A phenylalanine near the C-terminus of the target, large ribosomal subunit protein uL23 from the Bacteroidota/Chlorobiota group, lay cupped between the loops and framework of the starting nanobody. All structures here were computer models, and all binding outcomes were predictions drawn from them, not measurements.

Target sequence: MSKRVLIRPYVTEKTTQQMQEGKYSFMCGLDATKTEIRRAVEHRYDGVEVEDVRTQVVPGKRRRQFRDGNMIEGRTSGFKKAIVDLDPDGEQIDFFEGI

Starting nanobody: QVQLQESGGGLVQAGGSLRLSCAASGRTFSIFNMGWFRQAPGKEREFVTAILRIGGRTNYADSVKGRFTISRDNAKNTAYLQMNSLKPEDTAVYYCAGVATSPPPSGGLEYYWGQGTQVTVSS

The two are predicted to dock like this:
């Protein structure tokens, strides 16, 4: 059973600007390690070389739902945000892989 | 809404050259990574090349390195593909593609495709 390491690119105005500097942000599984993230990025995107990985856990949020006539509160799952620095001499991520 | 339109395809003899253009309308072109894909008869669509929105960084498929050059002119909202030393195996429909980030709340990637232009390289 394999876990999901890279879920999807994590896109905001800030992370979009960071792409200009070879820094790419991803939403990752909570259990993903920096080593697993590096390997997943290098596997997913041909020719890239990862120089550094930084991670931050983003906690889940409270969520309410109506069920069986009652209001029920729960939490959404959090995720791990990863910032991946690529070697500028290698390929960069153009986001056309796999489409 | 973004629309992409290719032009410049046609018939050319092996060893010849063509220049494709991809004009974009609807949103500021400078926010897009631009790329070219191609699909030969009976084959899956394949990546050819891309140019990033900032810095002019480029990616090329190994099969076209040294023969094809991608460029962009943000003032004209146009990407170009210069194809030199063409071979019969380059025969395909060529598609322009664009990808941009979407600001919050969507916060994702938006992909756009042109309609394609035929390139035929005779031997």
């Amino acid at each position: 059973m394999s876990k999901r390491v890279l879920i999807r690119p994590y896109v905001t105005e800030k992370t979009t600007q960071q792409m200009q500097e070879g820094k790419y942000s991803f939403m990752c599984g909570l259990d993903a390690t920096k080593t697993e993230i590096r390997r997943a990025v290098e596997h997913r995107y041909d020719g890239v070389e990862v120089e550094d990985v930084r991670t931050q856990v983003v906690p889940g949020k409270r969520r309410r739902q109506f069920r069986d006539g009652n209001m029920i509160e729960g939490r959404t799952s959090g995720f791990k945000k990863a910032i991946v620095d690529l070697d500028p001499d290698g390929e960069q991520i153009d986001f056309f892989e796999g489409i | 809404q973004v629309q992409l339109q290719e032009s410049g395809g046609g018939l050319v003899q092996a060893g010849g050259s063509l220049r494709l253009s991809c004009a974009a309308s609807g949103r500021t072109f400078s926010i897009f990574n631009m790329g070219w894909f191609r699909q030969a008869p009976g084959k899956e669509r394949e990546f050819v090349t891309a140019i990033l929105r900032i810095g002019g960084r480029t990616n090329y498929a190994d099969s076209v390195k040294g023969r094809f050059t991608i460029s962009r002119d943000n003032a004209k909202n146009t990407a170009y593909l210069q194809m030199n030393s063409l071979k019969p195996e380059d025969t395909a429909v060529y598609y322009c593609a664009g990808v941009a980030t979407s600001p919050p709340p969507s916060g994702g990637l938006e992909y756009y495709w042109g309609q394609g232009t035929q390139v035929t390289v005779s031997s």

That phenylalanine was Phe96, with Phe95 and Ile99 nearby on the target. The binder's Phe37, Phe47, Ala50, Ala97, Val99 and Tyr111 surrounded it, while CDR2 reached the target loop from Pro88 to Asp94. Numbering is sequential along each chain rather than by an antibody scheme.

## Trial 1: position 54

Mutating isoleucine 54 to alanine in CDR2 ranked better than the start, and this design became the incumbent. Both side chains rested against the target's Gln20, so the contacts did not explain the gain.

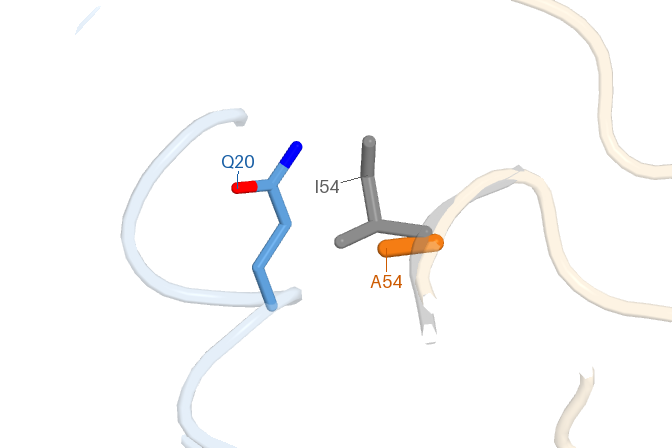
Isoleucine 54 to alanine beside target Gln20, with the old side chain gray, the new one orange and the target blue. The close-ups each come from a single predicted structure, whose polar contacts are dashed; only those that persist from model to model count as bonds in the text.

## Trial 2: CDR2 and position 101

Alanine 54 to threonine, arginine 57 to asparagine, asparagine 59 to glutamine and threonine 101 to arginine together ranked far worse and were discarded. The variant could not be placed reliably. In the incumbent, Arg57 and Asn59 hydrogen-bonded along the target's Pro88 to Asp94 loop, and altering their reach may have broken that attachment.

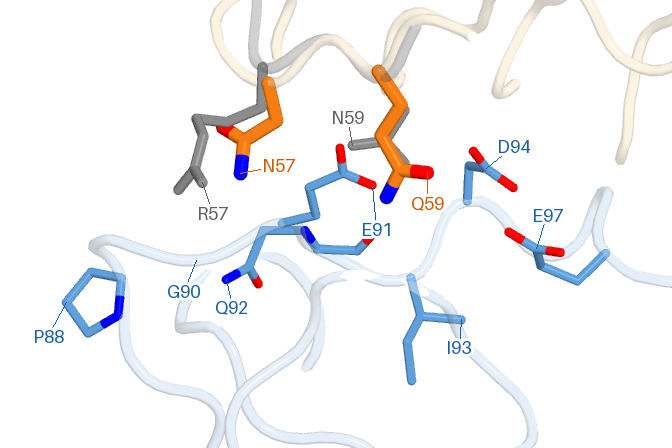
Asparagine 59 to glutamine and arginine 57 to asparagine, overlaid on the earlier pose near target Pro88, Gly90, Gln92 and Asp94.

## Trial 3: positions 53 and 55

With arginine 53 to asparagine and glycine 55 to tyrosine, the modelled interaction got stronger, and both CDR2 mutations were kept. Arg53 had only grazed the target, whereas Asn53 hydrogen-bonded to its Thr16 backbone and touched Gln20. Where glycine had made no lasting contact, Tyr55 bonded to the target's Glu21 backbone and lay against Gly22, Pro88 and Gln92. The binder's Phe32 also settled onto target Val11, Thr16 and Met19, although Thr101 let go of Thr16. Either mutation could have supplied the gain.

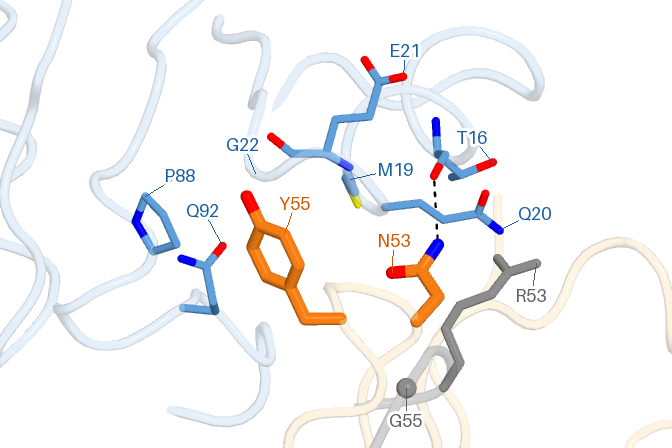
Glycine 55 to tyrosine and arginine 53 to asparagine among target Thr16, Gln20, Glu21, Pro88 and Gln92.

## Trial 4: positions 54 and 109

Alanine 54 to lysine with leucine 109 to valine came out behind in the prediction and was dropped. Lys54 lost alanine's contact with target Gln92. In CDR3, Leu109 had spanned the target's Pro9, Val11 and Phe95, but the shorter valine reached only Val11. Either loss may have mattered.

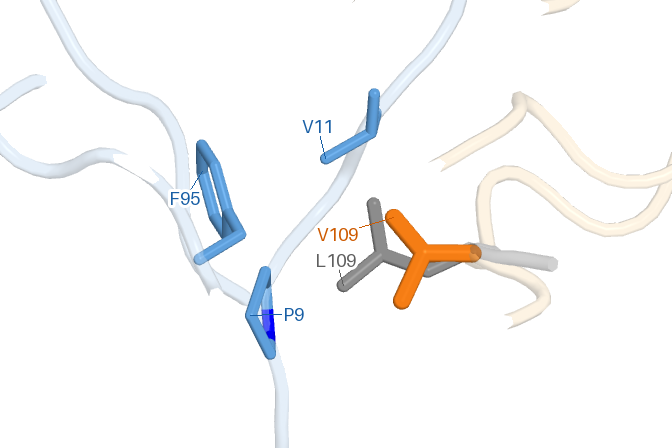
Leucine 109 to valine near target Pro9, Val11 and Phe95.

## Trial 5: position 102

Serine 102 to threonine left the ranking about level, so the incumbent stayed. Neither CDR3 side chain engaged the target steadily, which probably made the extra methyl group unimportant.

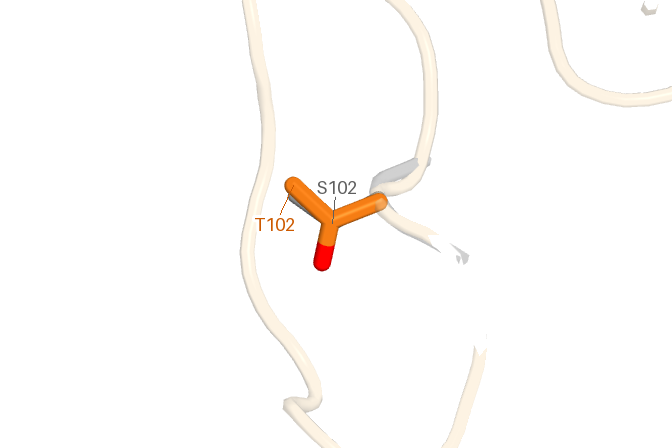
Serine 102 to threonine, with no target residue close enough to draw.

## Trial 6: position 33

Changing asparagine 33 to leucine in CDR1 made the modelled interaction far weaker, and it was not kept. Asn33 had hydrogen-bonded to the target's Asp94 backbone. Leucine instead leaned on target Phe95 and Phe96, and the pose shifted, separating the binder's Ala50 and Leu52 from Asp94. Even beside aromatic rings, hydrophobic contact apparently could not replace a polar anchor.

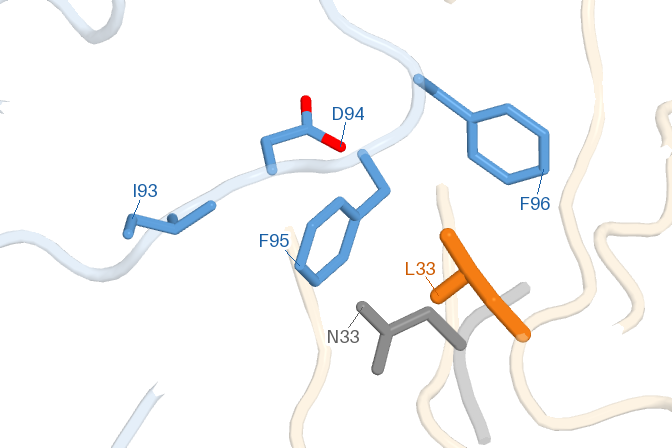
Asparagine 33 to leucine beside target Ile93, Asp94, Phe95 and Phe96.

## Trial 7: position 33 and CDR3

Asparagine 33 to glutamine, serine 102 to threonine, glycine 108 to arginine and leucine 109 to glutamate came out ahead in the prediction, and all entered the incumbent. Gln33 hydrogen-bonded to the backbone of target Ile93 and Phe95 while also touching Phe95 and Phe96, so the longer amide offered both bonding and packing. Thr102 stayed free of steady contact, Arg108 met target Arg8 despite their like charges, and Glu109 retained target Val11 and Phe95. Gln33 was a plausible contributor, but its effect was not isolated.

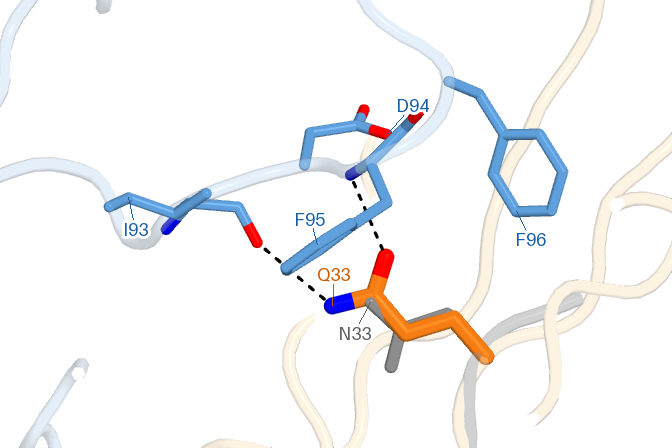
Asparagine 33 to glutamine beside target Ile93, Asp94, Phe95 and Phe96.

## Trial 8: positions 35 and 54

Glycine 35 to aspartate plus alanine 54 to isoleucine ranked far worse and was rejected. The binder adopted a different pose, with Asp35 forming a salt bridge to target Arg8 and Ile54 lacking a steady partner. Gly35 had sat at the edge of target Phe96, where a carboxylate may have been hard to bury.

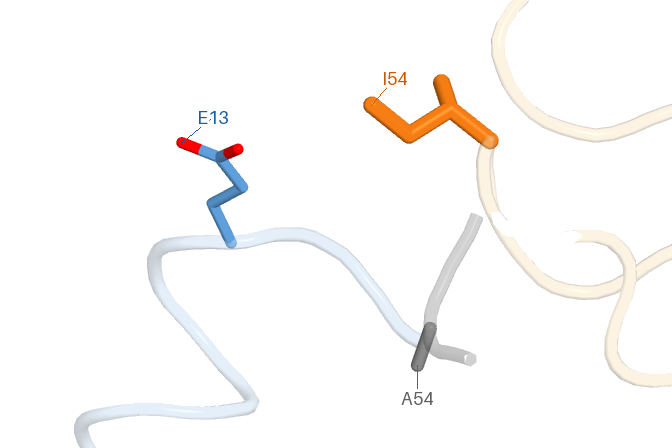
Alanine 54 to isoleucine with target Glu13, the old binder overlaid on the new pose.

## Trial 9: CDR1 and CDR2

Combining arginine 27 to proline, phenylalanine 32 to methionine, alanine 50 to leucine and asparagine 53 to leucine fell far behind in the prediction, leaving the incumbent in place. Met32 lost contact with target Thr16, and Leu53 could not keep the hydrogen bond to its backbone. The binder's Phe47 also left target Phe96, perhaps displaced by the bulkier Leu50.

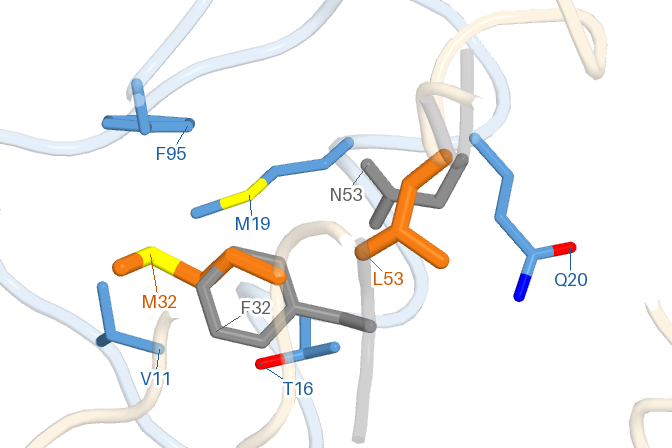
Phenylalanine 32 to methionine and asparagine 53 to leucine near target Val11, Thr16, Met19 and Phe95.

## Trial 10: position 32 and CDR3

A variant carrying phenylalanine 32 to isoleucine, alanine 97 to isoleucine, glycine 107 to valine and tyrosine 111 to isoleucine ranked far worse and was set aside. No dependable pose emerged. The incumbent's Tyr111 covered target Phe95, Phe96 and Ile99 and bonded to the Phe95 backbone, so removing its ring along with that of Phe32 may have uncovered the hydrophobic patch.

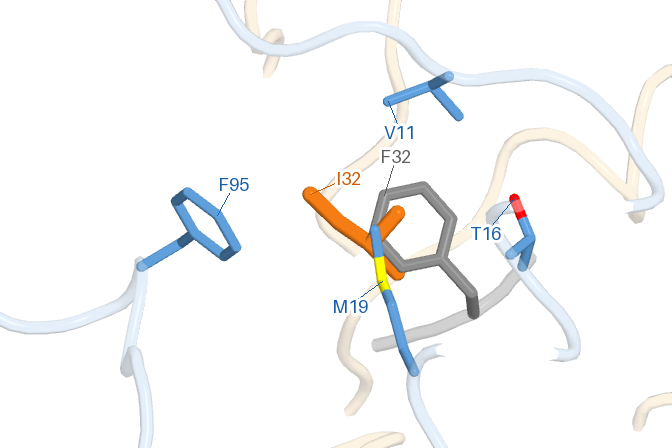
Phenylalanine 32 to isoleucine near target Val11, Thr16, Met19 and Phe95.

## Trial 11: positions 29, 34, 52 and 99

The modelled interaction got far weaker with phenylalanine 29 to proline, methionine 34 to glutamine, leucine 52 to valine and valine 99 to lysine, and none was kept. The binder's placement became uncertain. Its Val99 had nestled against target Phe95 and Phe96, probably a poor setting for a charged lysine.

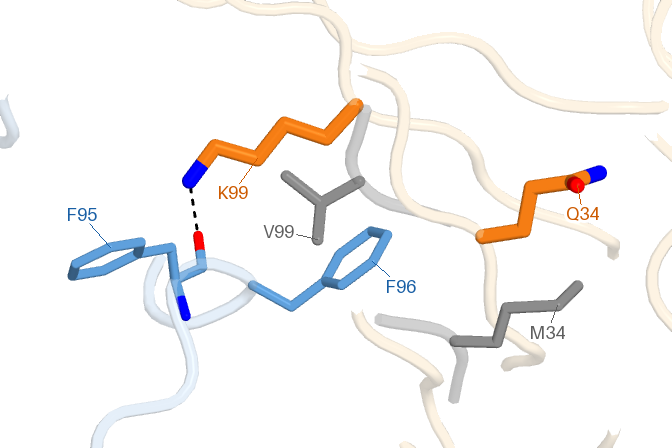
Valine 99 to lysine and methionine 34 to glutamine beside target Phe95 and Phe96.

## Trial 12: position 29

Phenylalanine 29 to leucine ranked about the same and was not adopted. Leucine gave up the ring's contact with target Glu13, suggesting that this CDR1 contact contributed little.

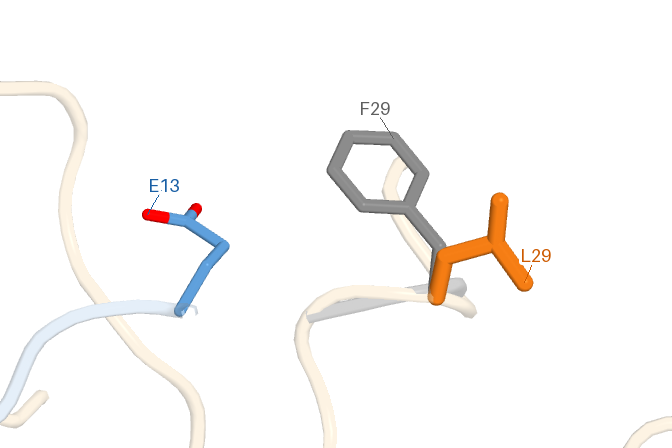
Phenylalanine 29 to leucine near target Glu13.

## Trial 13: position 55 and CDR3

Tyrosine 55 to alanine, valine 99 to isoleucine, glycine 107 to leucine and tyrosine 111 to aspartate came out far behind in the prediction, so the incumbent held. The model found no trustworthy arrangement. Both tyrosines had combined broad packing with a hydrogen bond to the target's backbone, making their removal a likely cause.

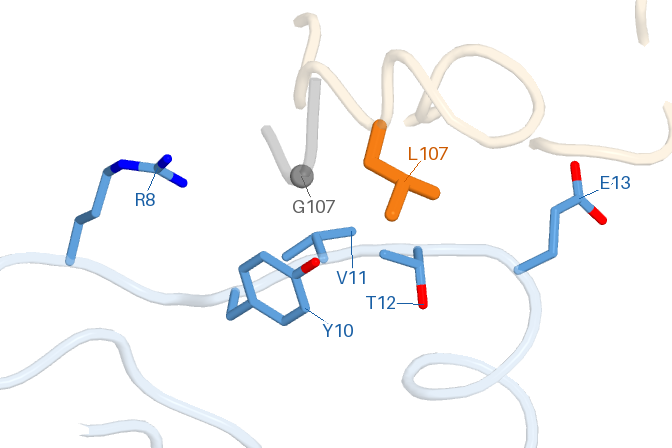
Glycine 107 to leucine, overlaid on the earlier pose near target Arg8, Tyr10 and Val11.

## Trial 14: positions 107 and 108

Pairing glycine 107 to leucine with arginine 108 to valine ranked worse, and neither was retained. Leu107 preserved glycine's backbone hydrogen bonds to target Arg8 and Val11 and added contact with Tyr10, while Val108 removed the like charge beside Arg8. These seemingly favorable contacts did not account for the result.

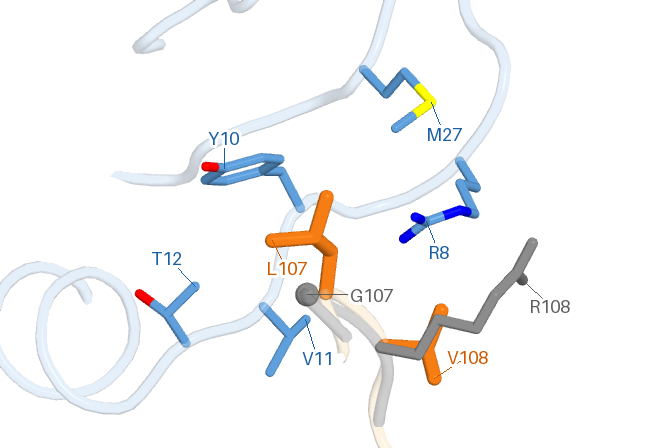
Glycine 107 to leucine and arginine 108 to valine beside target Arg8, Tyr10 and Val11.

## Trial 15: position 32

On its own, phenylalanine 32 to valine weakened the modelled interaction, so Phe32 stayed. The ring had bridged the target's Val11, Thr16, Met19 and Phe95, whereas valine reached only Thr16. The binder's Asn53 also lost its hydrogen bond, and new CDR3 contacts evidently did not compensate.

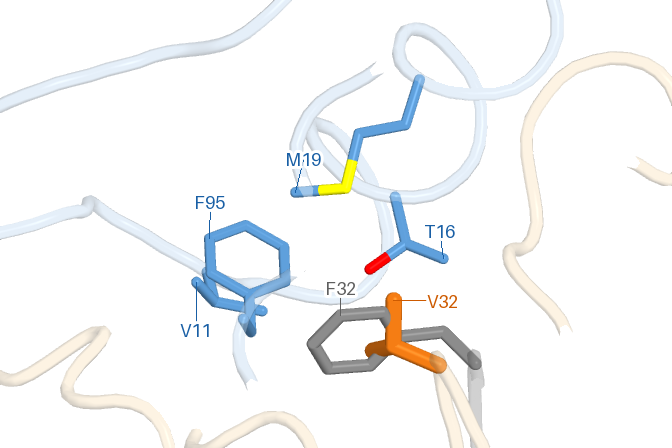
Phenylalanine 32 to valine near target Val11, Thr16, Met19 and Phe95.

## Trial 16: position 29 and CDR3

Phenylalanine 29 to valine, valine 99 to proline, arginine 108 to tyrosine and tyrosine 111 to tryptophan ranked far worse and were discarded. With the pose unresolved, the cause was unclear. Proline may have distorted CDR3, and tryptophan lacked the hydroxyl that Tyr111 could offer the target's Phe95 backbone.

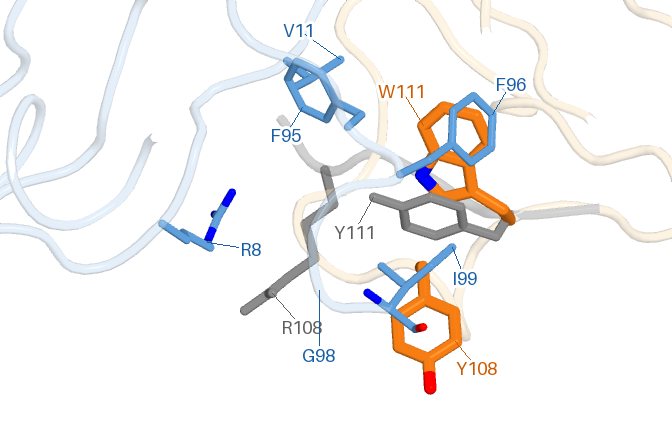
Tyrosine 111 to tryptophan and arginine 108 to tyrosine, overlaid on the earlier pose near target Arg8, Phe95, Phe96 and Ile99.

## Trial 17: positions 33, 57, 106 and 107

After glutamine 33 to methionine, arginine 57 to glutamine, serine 106 to glutamate and glycine 107 to aspartate, the modelled interaction was far weaker, and the incumbent remained. No reliable complex formed in the model. Gln33, Arg57 and Gly107 had all hydrogen-bonded to the target's backbone, so anchors in every CDR may have been disturbed at once.

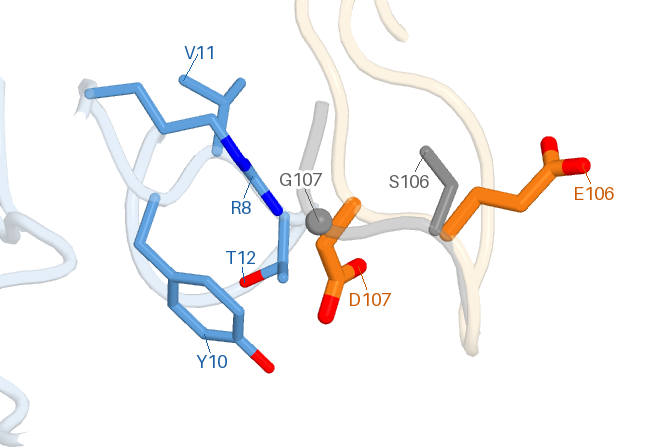
Glycine 107 to aspartate and serine 106 to glutamate, overlaid on the earlier pose near target Arg8, Tyr10, Val11 and Thr12.

## What the predictions favored

The best design came from trial 7 and ranked far better than the start. It had a confidently predicted interface and carried Gln33, Asn53, Ala54, Tyr55, Thr102, Arg108 and Glu109.

Final nanobody: QVQLQESGGGLVQAGGSLRLSCAASGRTFSIFQMGWFRQAPGKEREFVTAILNAYGRTNYADSVKGRFTISRDNAKNTAYLQMNSLKPEDTAVYYCAGVATTPPPSGREEYYWGQGTQVTVSS

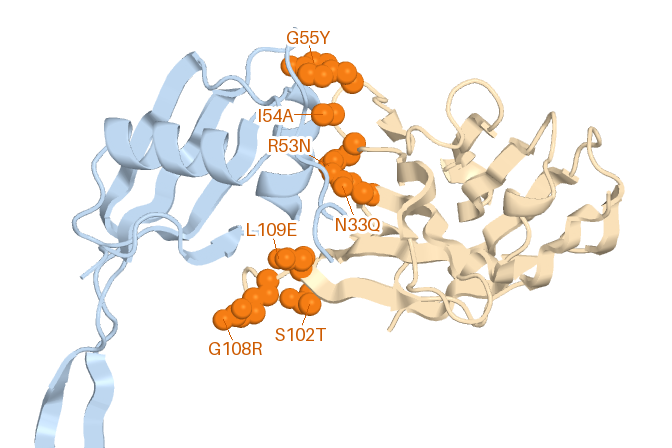
The final complex, with the target pale blue, the binder pale orange and the mutated side chains as orange spheres.

The predictions favored a hydrophobic cradle for the target's Phe95, Phe96 and Ile99, built from the binder's Phe37, Phe47, Val99, Tyr111 and Trp113, with small residues at 35, 50 and 97. Around it, they favored a ring at binder position 32 to span target Met19 and Phe95, an amide at 33, and alanine over isoleucine at 54. Hydrogen bonds from the binder's Asn53, Tyr55, Arg57, Asn59 and Gly107, mostly to target backbone, completed the interface, while positions 29 and 102 tolerated conservative changes.

The clearest things to avoid were leucine at 33 and valine at 32. Placing charge beside target Phe96, or replacing the binder's Tyr111 or Gly107, was also disfavored, though that evidence came only from combined mutations.